# Tuning a nanobody against a Leptospiraceae protein

Our target was a nucleotidyltransferase domain-containing protein from a Leptospiraceae bacterium.

Target sequence: MIIQEIQNIIYKKQDEIQILCQKYHIESLRIFGSAIRKDFTMNSDIDLLVEFKKEKIPGFIGFIKIQNEISKIFERHVDLNTPEDLHDFFKEKVNKEAERIYVAA

Starting nanobody, numbered sequentially along the chain: DVQLVESGGGVVQPGGSLRLSCVASGYTIRFFSRGWYRQAPGKEREKVAHIKFTDKIRYADSAKGRFTISRDESKNTVYLQMNSLRPEDTAAYYCRAWELSTGKSYWGQGTLVTVSS

Modelled complex:
């Protein structure tokens, strides 16, 4: 369950999140980590798991740009992760706990 | 065409320290994410730490406070400083590099770490 502060941002910014995800061809966006486990602090990053539409994965500069833009929406640093970043055992744990905040139509 | 070579493993007593190195060669891996993994006999491989191409660092709970990942881009090298070693840290340690756009992963052949009294 997402902590209240972050739920409020998601609710307030849901249109901006949708526009950003459509612009960058994102298939799904999920939140995990401290914002779910309630060990979130003012210094915590927001951990997001992004999946891009097939053959729409950005290059390195593009990825950093997306991470920066979504960080502005959440008003704090977002650590944007791909499935490959979470490879192996951590991937299974994250898949079980992560909550969806965007899915393409 | 990317090759990773680990070094720095060995036998140490509990409480000791080791520094692992992973040198990358081949075409430019400047924008690769790097990580350390380990596999003890009879166990599944697990992540120990990573440093993403964005410079974000993460540690497994078992490593926090004892291990430090770092890199030297000029040498294409990533390090794992392991302090306060325990017998349960005994494993083969592998470095990994992975690329954002292709999803390709490259693995080293591993370096053995044995922590025993």
């Amino acid at each position: 369950m997402i902590i209240q502060e972050i739920q409020n941002i998601i609710y307030k910014k849901q249109d901006e999140i949708q526009i950003l995800c459509q612009k960058y061809h994102i298939e799904s966006l999920r939140i995990f980590g401290s914002a779910i486990r309630k060990d979130f602090t003012m210094n915590s990053d927001i951990d997001l798991l992004v999946e891009f539409k097939k053959e729409k994965i950005p290059g390195f500069i593009g990825f950093i740009k997306i991470q920066n833009e979504i960080s502005k929406i959440f008003e704090r640093h977002v650590d944007l992760n791909t499935p490959e970043d979470l490879h192996d055992f951590f991937k299974e744990k994250v898949n079980k706990e992560a909550e969806r905040i965007y899915v393409a139509a | 065409d990317v090759q990773l070579v680990e070094s720095g493993g060995g036998v140490v007593q509990p409480g000791g320290s080791l520094r692992l190195s992973c040198v990358a060669s081949g075409y430019t891996i400047r924008f690769f994410s790097r990580g350390w993994y380990r596999q003890a006999p009879g166990k599944e491989r697990e992540k120990v730490a990573h440093i993403k191409f964005t410079d974000k660092i993460r540690y497994a709970d078992s490593a926090k406070g004892r291990f430090t990942i770092s890199r030297d881009e000029s040498k294409n090298t990533v390090y794992l400083q392991m302090n306060s070693l325990r017998p349960e840290d005994t494993a083969a340690y592998y470095c990994r590099a992975w690329e954002l756009s292709t999803g390709k992963s490259y693995w080293g052949q591993g370096t053995l770490v044995t922590v025993s009294s």

All structures and binding effects here were computed rather than measured, so they may be mistaken.

## 1. Position 58

Let's begin in the nanobody's CDR2, with R to Y at position 58. Predicted binding was essentially unchanged, and the starting design remained the running best.

The arginine had formed salt bridges with the target's D47 and D79. Tyrosine gave those up and lay against the target's F90 instead. In the framework, the nanobody's K47 lost its own contact with F90, and its Y37 lost the target's D88. The new aromatic contact may have roughly made up for the losses.

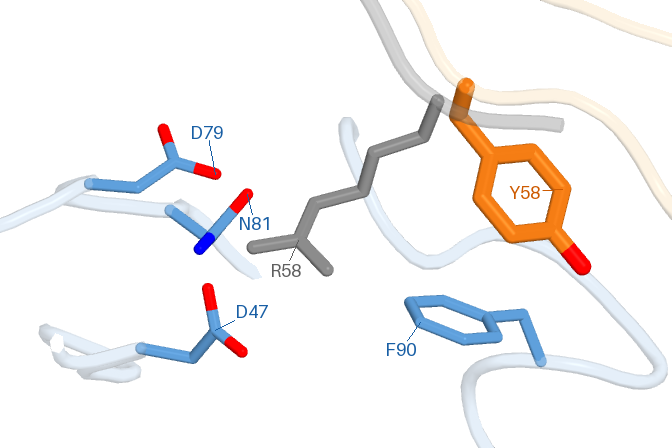
R to Y at position 58, with the old side chain in gray, the new one in orange, and target residues D47, D79, N81 and F90 in blue. In every panel, a dashed line is a polar contact in that particular model; the text follows the consensus of the predictions, so the two can differ.

## 2. Position 55

The next mutant, also in CDR2, had D to G at position 55. It performed about the same in silico, and the change was not kept.

Neither the aspartate nor the glycine made lasting contact with the target. That probably explains how a charge could be removed to so little effect.

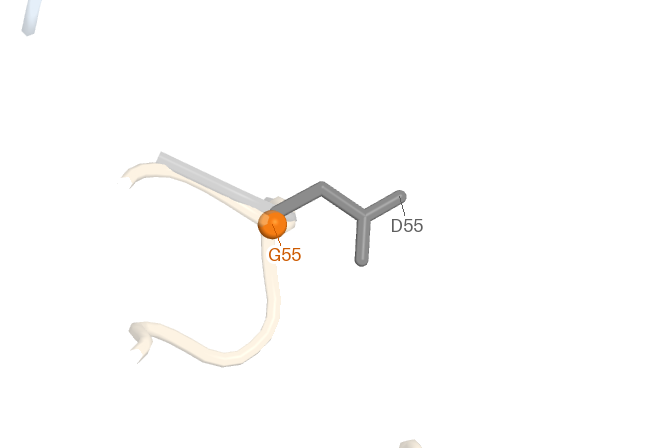
D to G at position 55, with no target residue near enough to be drawn.

## 3. Position 52

Now take K to Y at position 52, in CDR2. The modelled interaction got much weaker, and the running best stood.

Look at what that lysine had been doing. It formed salt bridges with the target's D79 and D85, and hydrogen bonds with N81 and the backbone of L80. A flexible chain with a positive tip suits such a cluster of oxygen atoms, and a neutral, bulky ring presumably could not replace it. The mutant could not be placed reliably on the target, so that inference rests on the old contacts.

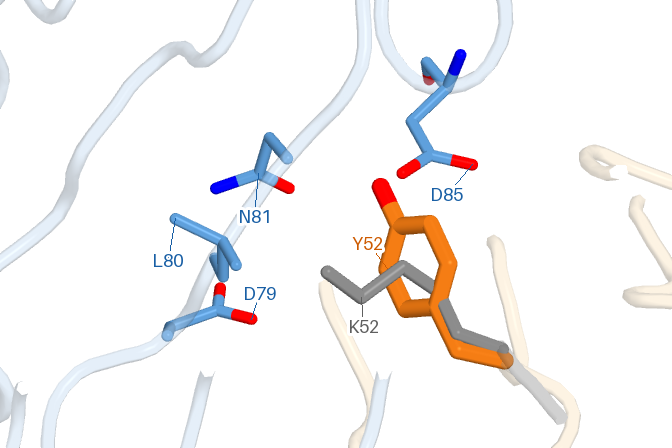
K to Y at position 52, laid onto the earlier design's pose, with target residues D79, L80, N81 and D85.

## 4. Positions 31 and 98

Here two changes came together: F to E at position 31, in CDR1, and W to F at position 98, in CDR3. The mutant underperformed badly in silico and was set aside.

The nanobody's F31 had rested against the target's F60, a hydrophobic partner poorly suited to glutamate. Its W98 had lain along the target's E84 and D85 and donated a hydrogen bond to D85, which phenylalanine's ring cannot do. No dependable binding arrangement emerged, and this mutant alone could not tell us which change mattered more.

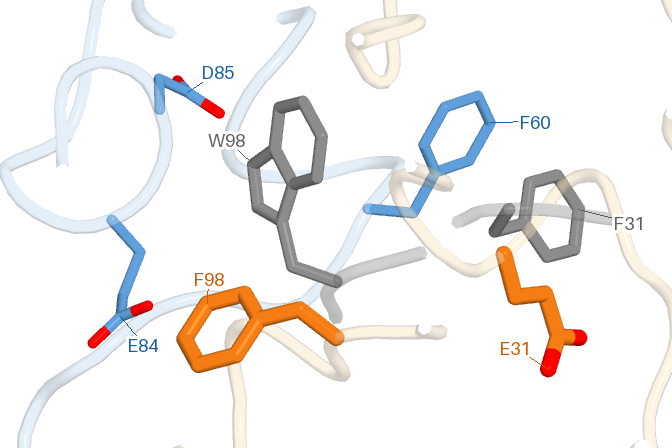
W to F at position 98 and F to E at position 31, with target residues F60, E84 and D85.

## 5. Position 58

We return to CDR2 for R to H at position 58. This reduced predicted binding, so arginine stayed.

The salt bridges to the target's D47 and D79 disappeared, and histidine, shorter and mostly uncharged, found no stable partner. The nanobody's K47 also lost the target's F90. Tyrosine had suffered similar losses but reached F90 itself, which may be why it broke even and histidine did not.

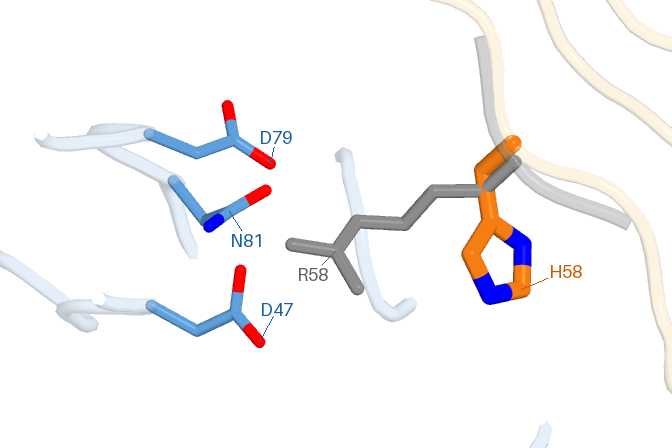
R to H at position 58, with target residues D47, D79 and N81.

## 6. Positions 54 and 105

This mutant combined T to Y at position 54, in CDR2, with S to R at position 105, in CDR3. Predicted binding fell sharply, and neither change was carried forward.

The threonine had only grazed the target's I64, and the serine had only grazed its E84. Losing such light contacts hardly explains the result. Both replacements were much larger, so crowding was a possibility, but there was no trustworthy model of the complex in which to check.

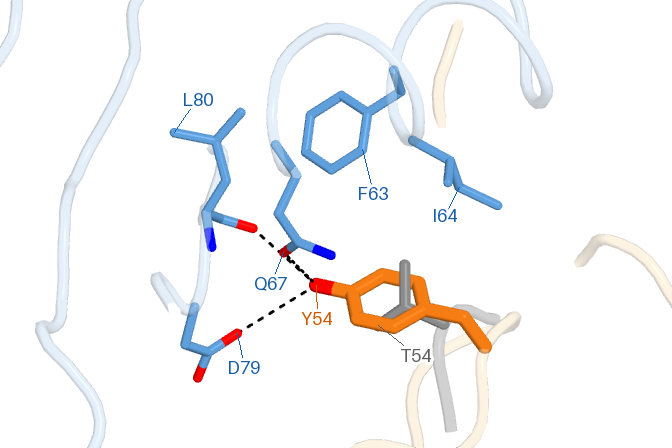
T to Y at position 54, with target residues F63, I64, Q67, D79 and L80.

## 7. Positions 58 and 98

Next came R to Y at position 58 together with W to F at position 98. The modelled interaction was far weaker, leaving the starting design as the running best.

Between them, these changes removed the arginine's salt bridges to the target's D47 and D79 and the tryptophan's hydrogen bond to its D85. The mutant's placement was uncertain. Since Y58 alone had been tolerated, the trouble seemed to lie with F98 in this setting, or with giving up both polar attachments at once.

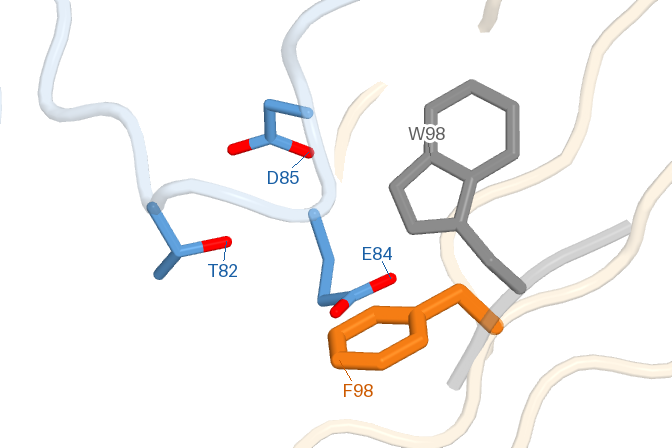
W to F at position 98, with target residues T82, E84 and D85.

## 8. Positions 53 and 56

Consider a pair within CDR2: F to R at position 53 and K to H at position 56. In silico, the mutant underperformed the running best by a wide margin and was dropped.

The phenylalanine had nestled against F60, F63 and I64, a hydrophobic patch on a target helix. The lysine had formed a salt bridge with the target's D45 and leaned on D79. So a charge arrived at a greasy surface while another left an acidic one. Either could have hurt, and no convincing arrangement of the complex was found.

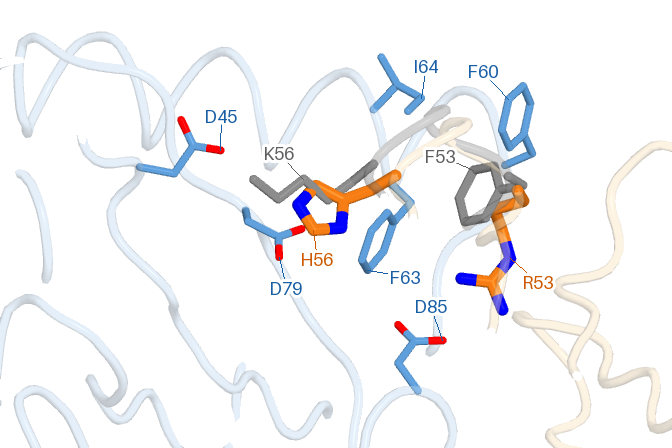
F to R at position 53 and K to H at position 56, with target residues D45, F60, F63, I64, D79 and D85.

## 9. Positions 53 and 98

Then we had F to L at position 53, with W to F at position 98. Predicted binding improved, and this mutant became the running best, carrying both changes forward.

Leucine kept hydrophobic contact with the target's F60 and F63, though not I64. The new F98 stayed against the target's E84 but let go of D85. The nanobody also shifted on the target. Its H50 now touched and hydrogen-bonded to D85, while its K47 moved its hydrogen bond from the backbone of D85 to that of E84. The contacts from its Y37 to the target's D88, and from K47 to F90, were lost.

Notice that F98 had already appeared in two mutants that fared very poorly. Perhaps the smaller side chains at 53 and 98 together let the nanobody settle differently, with H50 taking over the tryptophan's hydrogen bond. Neither change was tested alone, so the credit belonged to the pair.

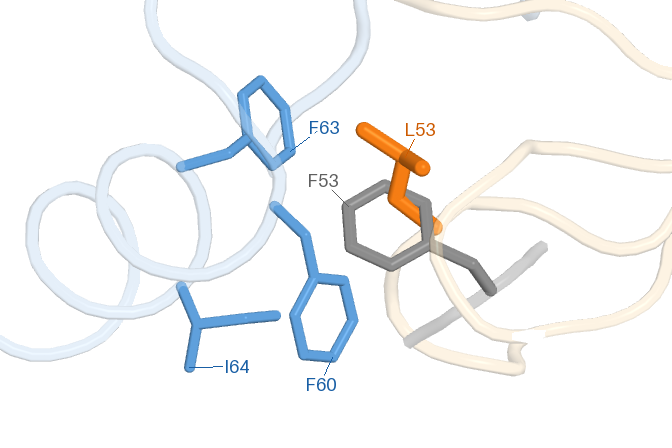
F to L at position 53, with target residues F60, F63 and I64.

## 10. Positions 31 and 53

On that background came F to L at position 31 and L to N at position 53. The modelled interaction weakened greatly, and both changes were discarded.

The nanobody's F31 and L53 had shared the target's F60, with L53 also reaching F63. One replacement was smaller and the other polar, so the pair plausibly loosened the hold on this hydrophobic patch. The mutant had no reliable position on the target, and the two effects could not be separated.

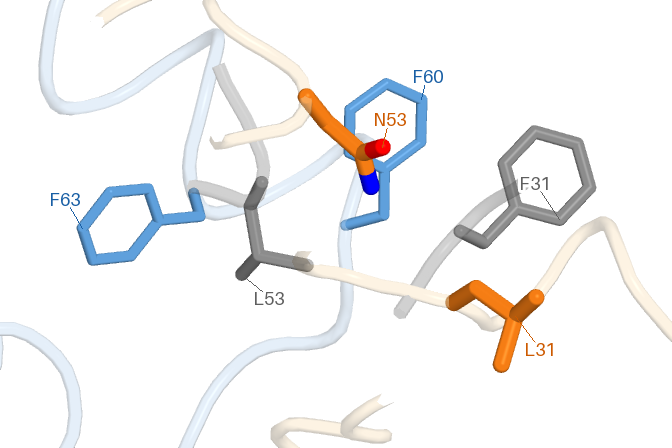
L to N at position 53 and F to L at position 31, with target residues F60 and F63.

## 11. Positions 31 and 58

The following mutant paired F to E at position 31 with R to Y at position 58. Predicted binding was greatly reduced, so the running best held.

Glutamate lost the target's F60, although the nanobody's neighboring R30 moved against it. In the running best, R58 had a salt bridge to the target's D79, a hydrogen bond to N81, and contact with F89 and F90. Tyrosine exchanged all of that for contact with the target's H87, and the nanobody's H50 lost its hydrogen bond to D85. A substitution tolerated in the starting design may have cost more after the shift, though E31 could also have contributed.

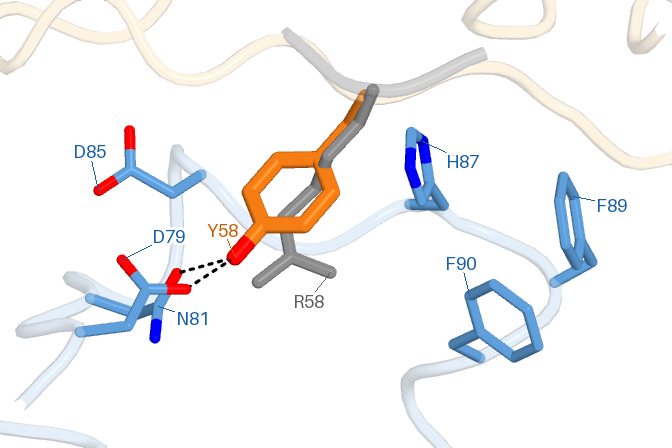
R to Y at position 58, with target residues D79, N81, D85, H87, F89 and F90.

## 12. Positions 30 and 103

Now for R to I at position 30, in CDR1, and G to Q at position 103, in CDR3. The mutant roughly matched the running best in silico and did not replace it.

Neither original residue had a persistent contact with the target. Isoleucine just brushed the target's F60, glutamine settled against its I57, and the nanobody's L100 gained contact with the target's P58. These added contacts did not explain the flat result.

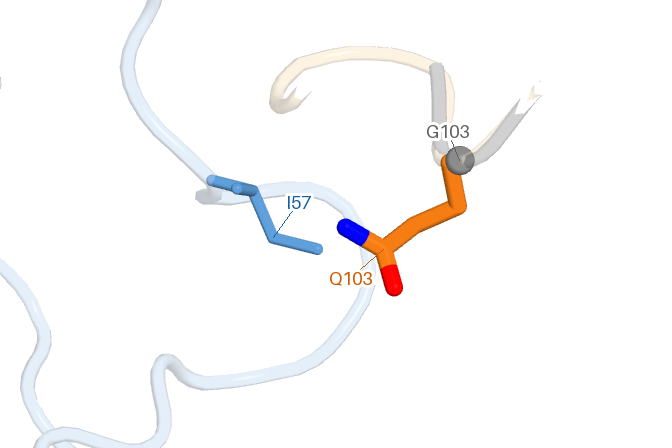
G to Q at position 103, with target residue I57.

## 13. Position 31

Here was F to E at position 31 on its own. The mutant underperformed in silico, and phenylalanine was retained.

Glutamate made a hydrogen bond to the backbone of the target's F60, but that apparently did not repay the loss of a ring resting against it. The drop was smaller than when Y58 came along too, suggesting that the tyrosine had added to the damage in mutant 11.

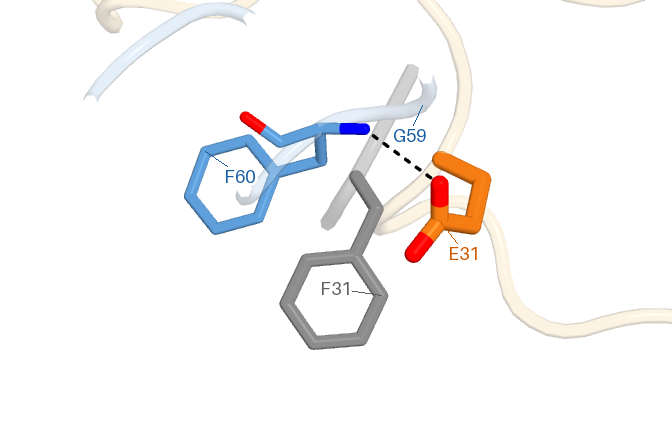
F to E at position 31, with target residues G59 and F60.

## 14. Positions 58 and 59

Two neighbors in CDR2 changed next: R to S at position 58 and Y to V at position 59. The modelled interaction got weaker, and the running best was kept.

Serine hydrogen-bonded to the target's H87 but gave up the arginine's contacts with D79, N81, F89 and F90. Position 59 merely traded a glancing contact with the target's F89 for one with H87. The nanobody's K52 also lost its hydrogen bond to the backbone of the target's L80. Losing arginine's reach and charge was a plausible cause, though the valine's share was unknown.

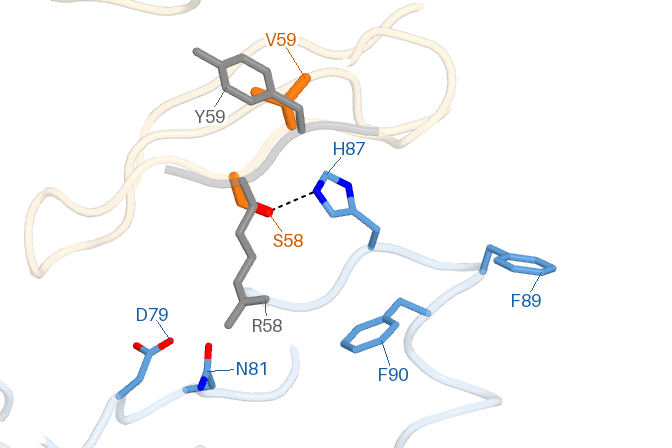
R to S at position 58 and Y to V at position 59, with target residues D79, N81, H87, F89 and F90.

## 15. Position 103

This time G to Q at position 103 came alone. The mutant outperformed the running best in silico and took its place.

Where glycine had offered no side chain, glutamine reached I57 in a target loop, and the nanobody's L100 again picked up the target's P58. Glutamine has a polar tip, but its carbon stem can lie against a hydrophobic neighbor, which probably helped extend the interface. The same contacts had appeared in mutant 12, so I30 seemed to have cancelled the benefit there, for reasons the contacts did not reveal.

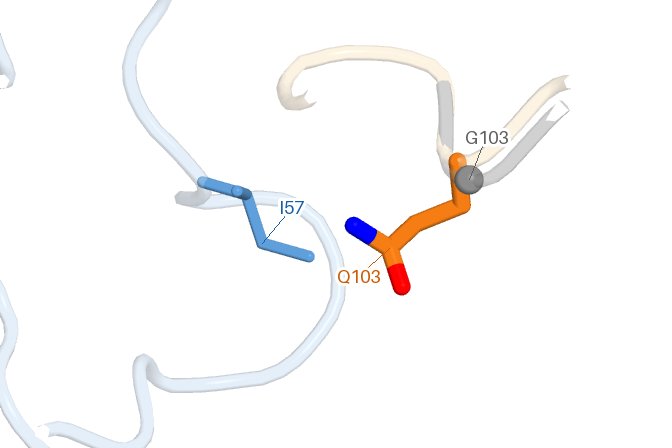
G to Q at position 103, with target residue I57.

## 16. Positions 96 and 101

Within CDR3, R to Q at position 96 was combined with S to D at position 101. Predicted binding was reduced, and neither change was adopted.

The arginine's salt bridge to the target's E84 became a hydrogen bond from neutral glutamine. The serine had skimmed the target's I57, P58 and G59, whereas aspartate rested against G59 and formed a hydrogen bond with P58, backbone to backbone. The nanobody's R58 also gained contact with the target's F90. Those gains may have been outweighed by the lost charge pair, or by adding negative charge near an acidic surface.

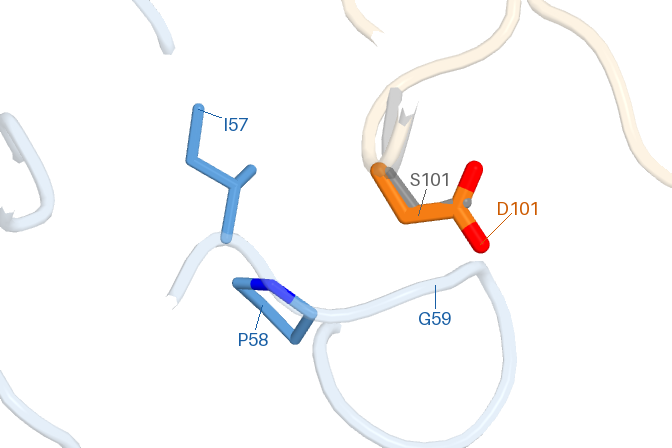
S to D at position 101, with target residues I57, P58 and G59.

## What the predictions favored

The best design overall was mutant 15, with F to L at position 53, W to F at position 98 and G to Q at position 103. Its predicted binding was greatly improved over the start, although the modelled interface carried only moderate confidence.

Final nanobody: DVQLVESGGGVVQPGGSLRLSCVASGYTIRFFSRGWYRQAPGKEREKVAHIKLTDKIRYADSAKGRFTISRDESKNTVYLQMNSLRPEDTAAYYCRAFELSTQKSYWGQGTLVTVSS

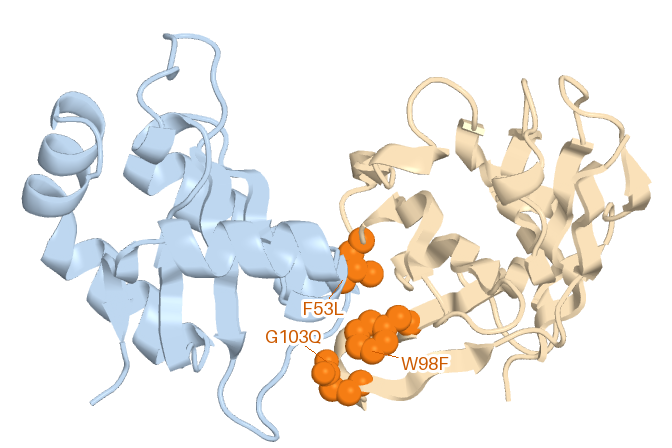
The whole final complex, with the target in pale blue, the nanobody in pale orange, and side chains that differ from the start as orange spheres.

So what did this target want? Around its acidic D79 and E84, the predictions favored long, positively charged side chains. The nanobody's K52, K56 and R58 converged on the target's D79, while R96 paired with its E84 and H50 hydrogen-bonded to its D85. The clearest single-change evidence was for keeping lysine at 52.

Against the target's F60 and F63, they favored hydrophobic partners: F31, L53 and L100 on the nanobody. Beside these, glutamine at 103 extended the contact along the target's I57. Phenylalanine at 98, against the target's E84, was favored only in company with L53.

The things to avoid, by these predictions, were charged or polar side chains at nanobody positions 31 and 53, joint enlargement of 54 and 105, and loss of positive charge facing the target's acidic residues. Some of those warnings rested on paired changes, and even the one tolerated swap of that last kind, tyrosine at 58, only broke even in the starting design.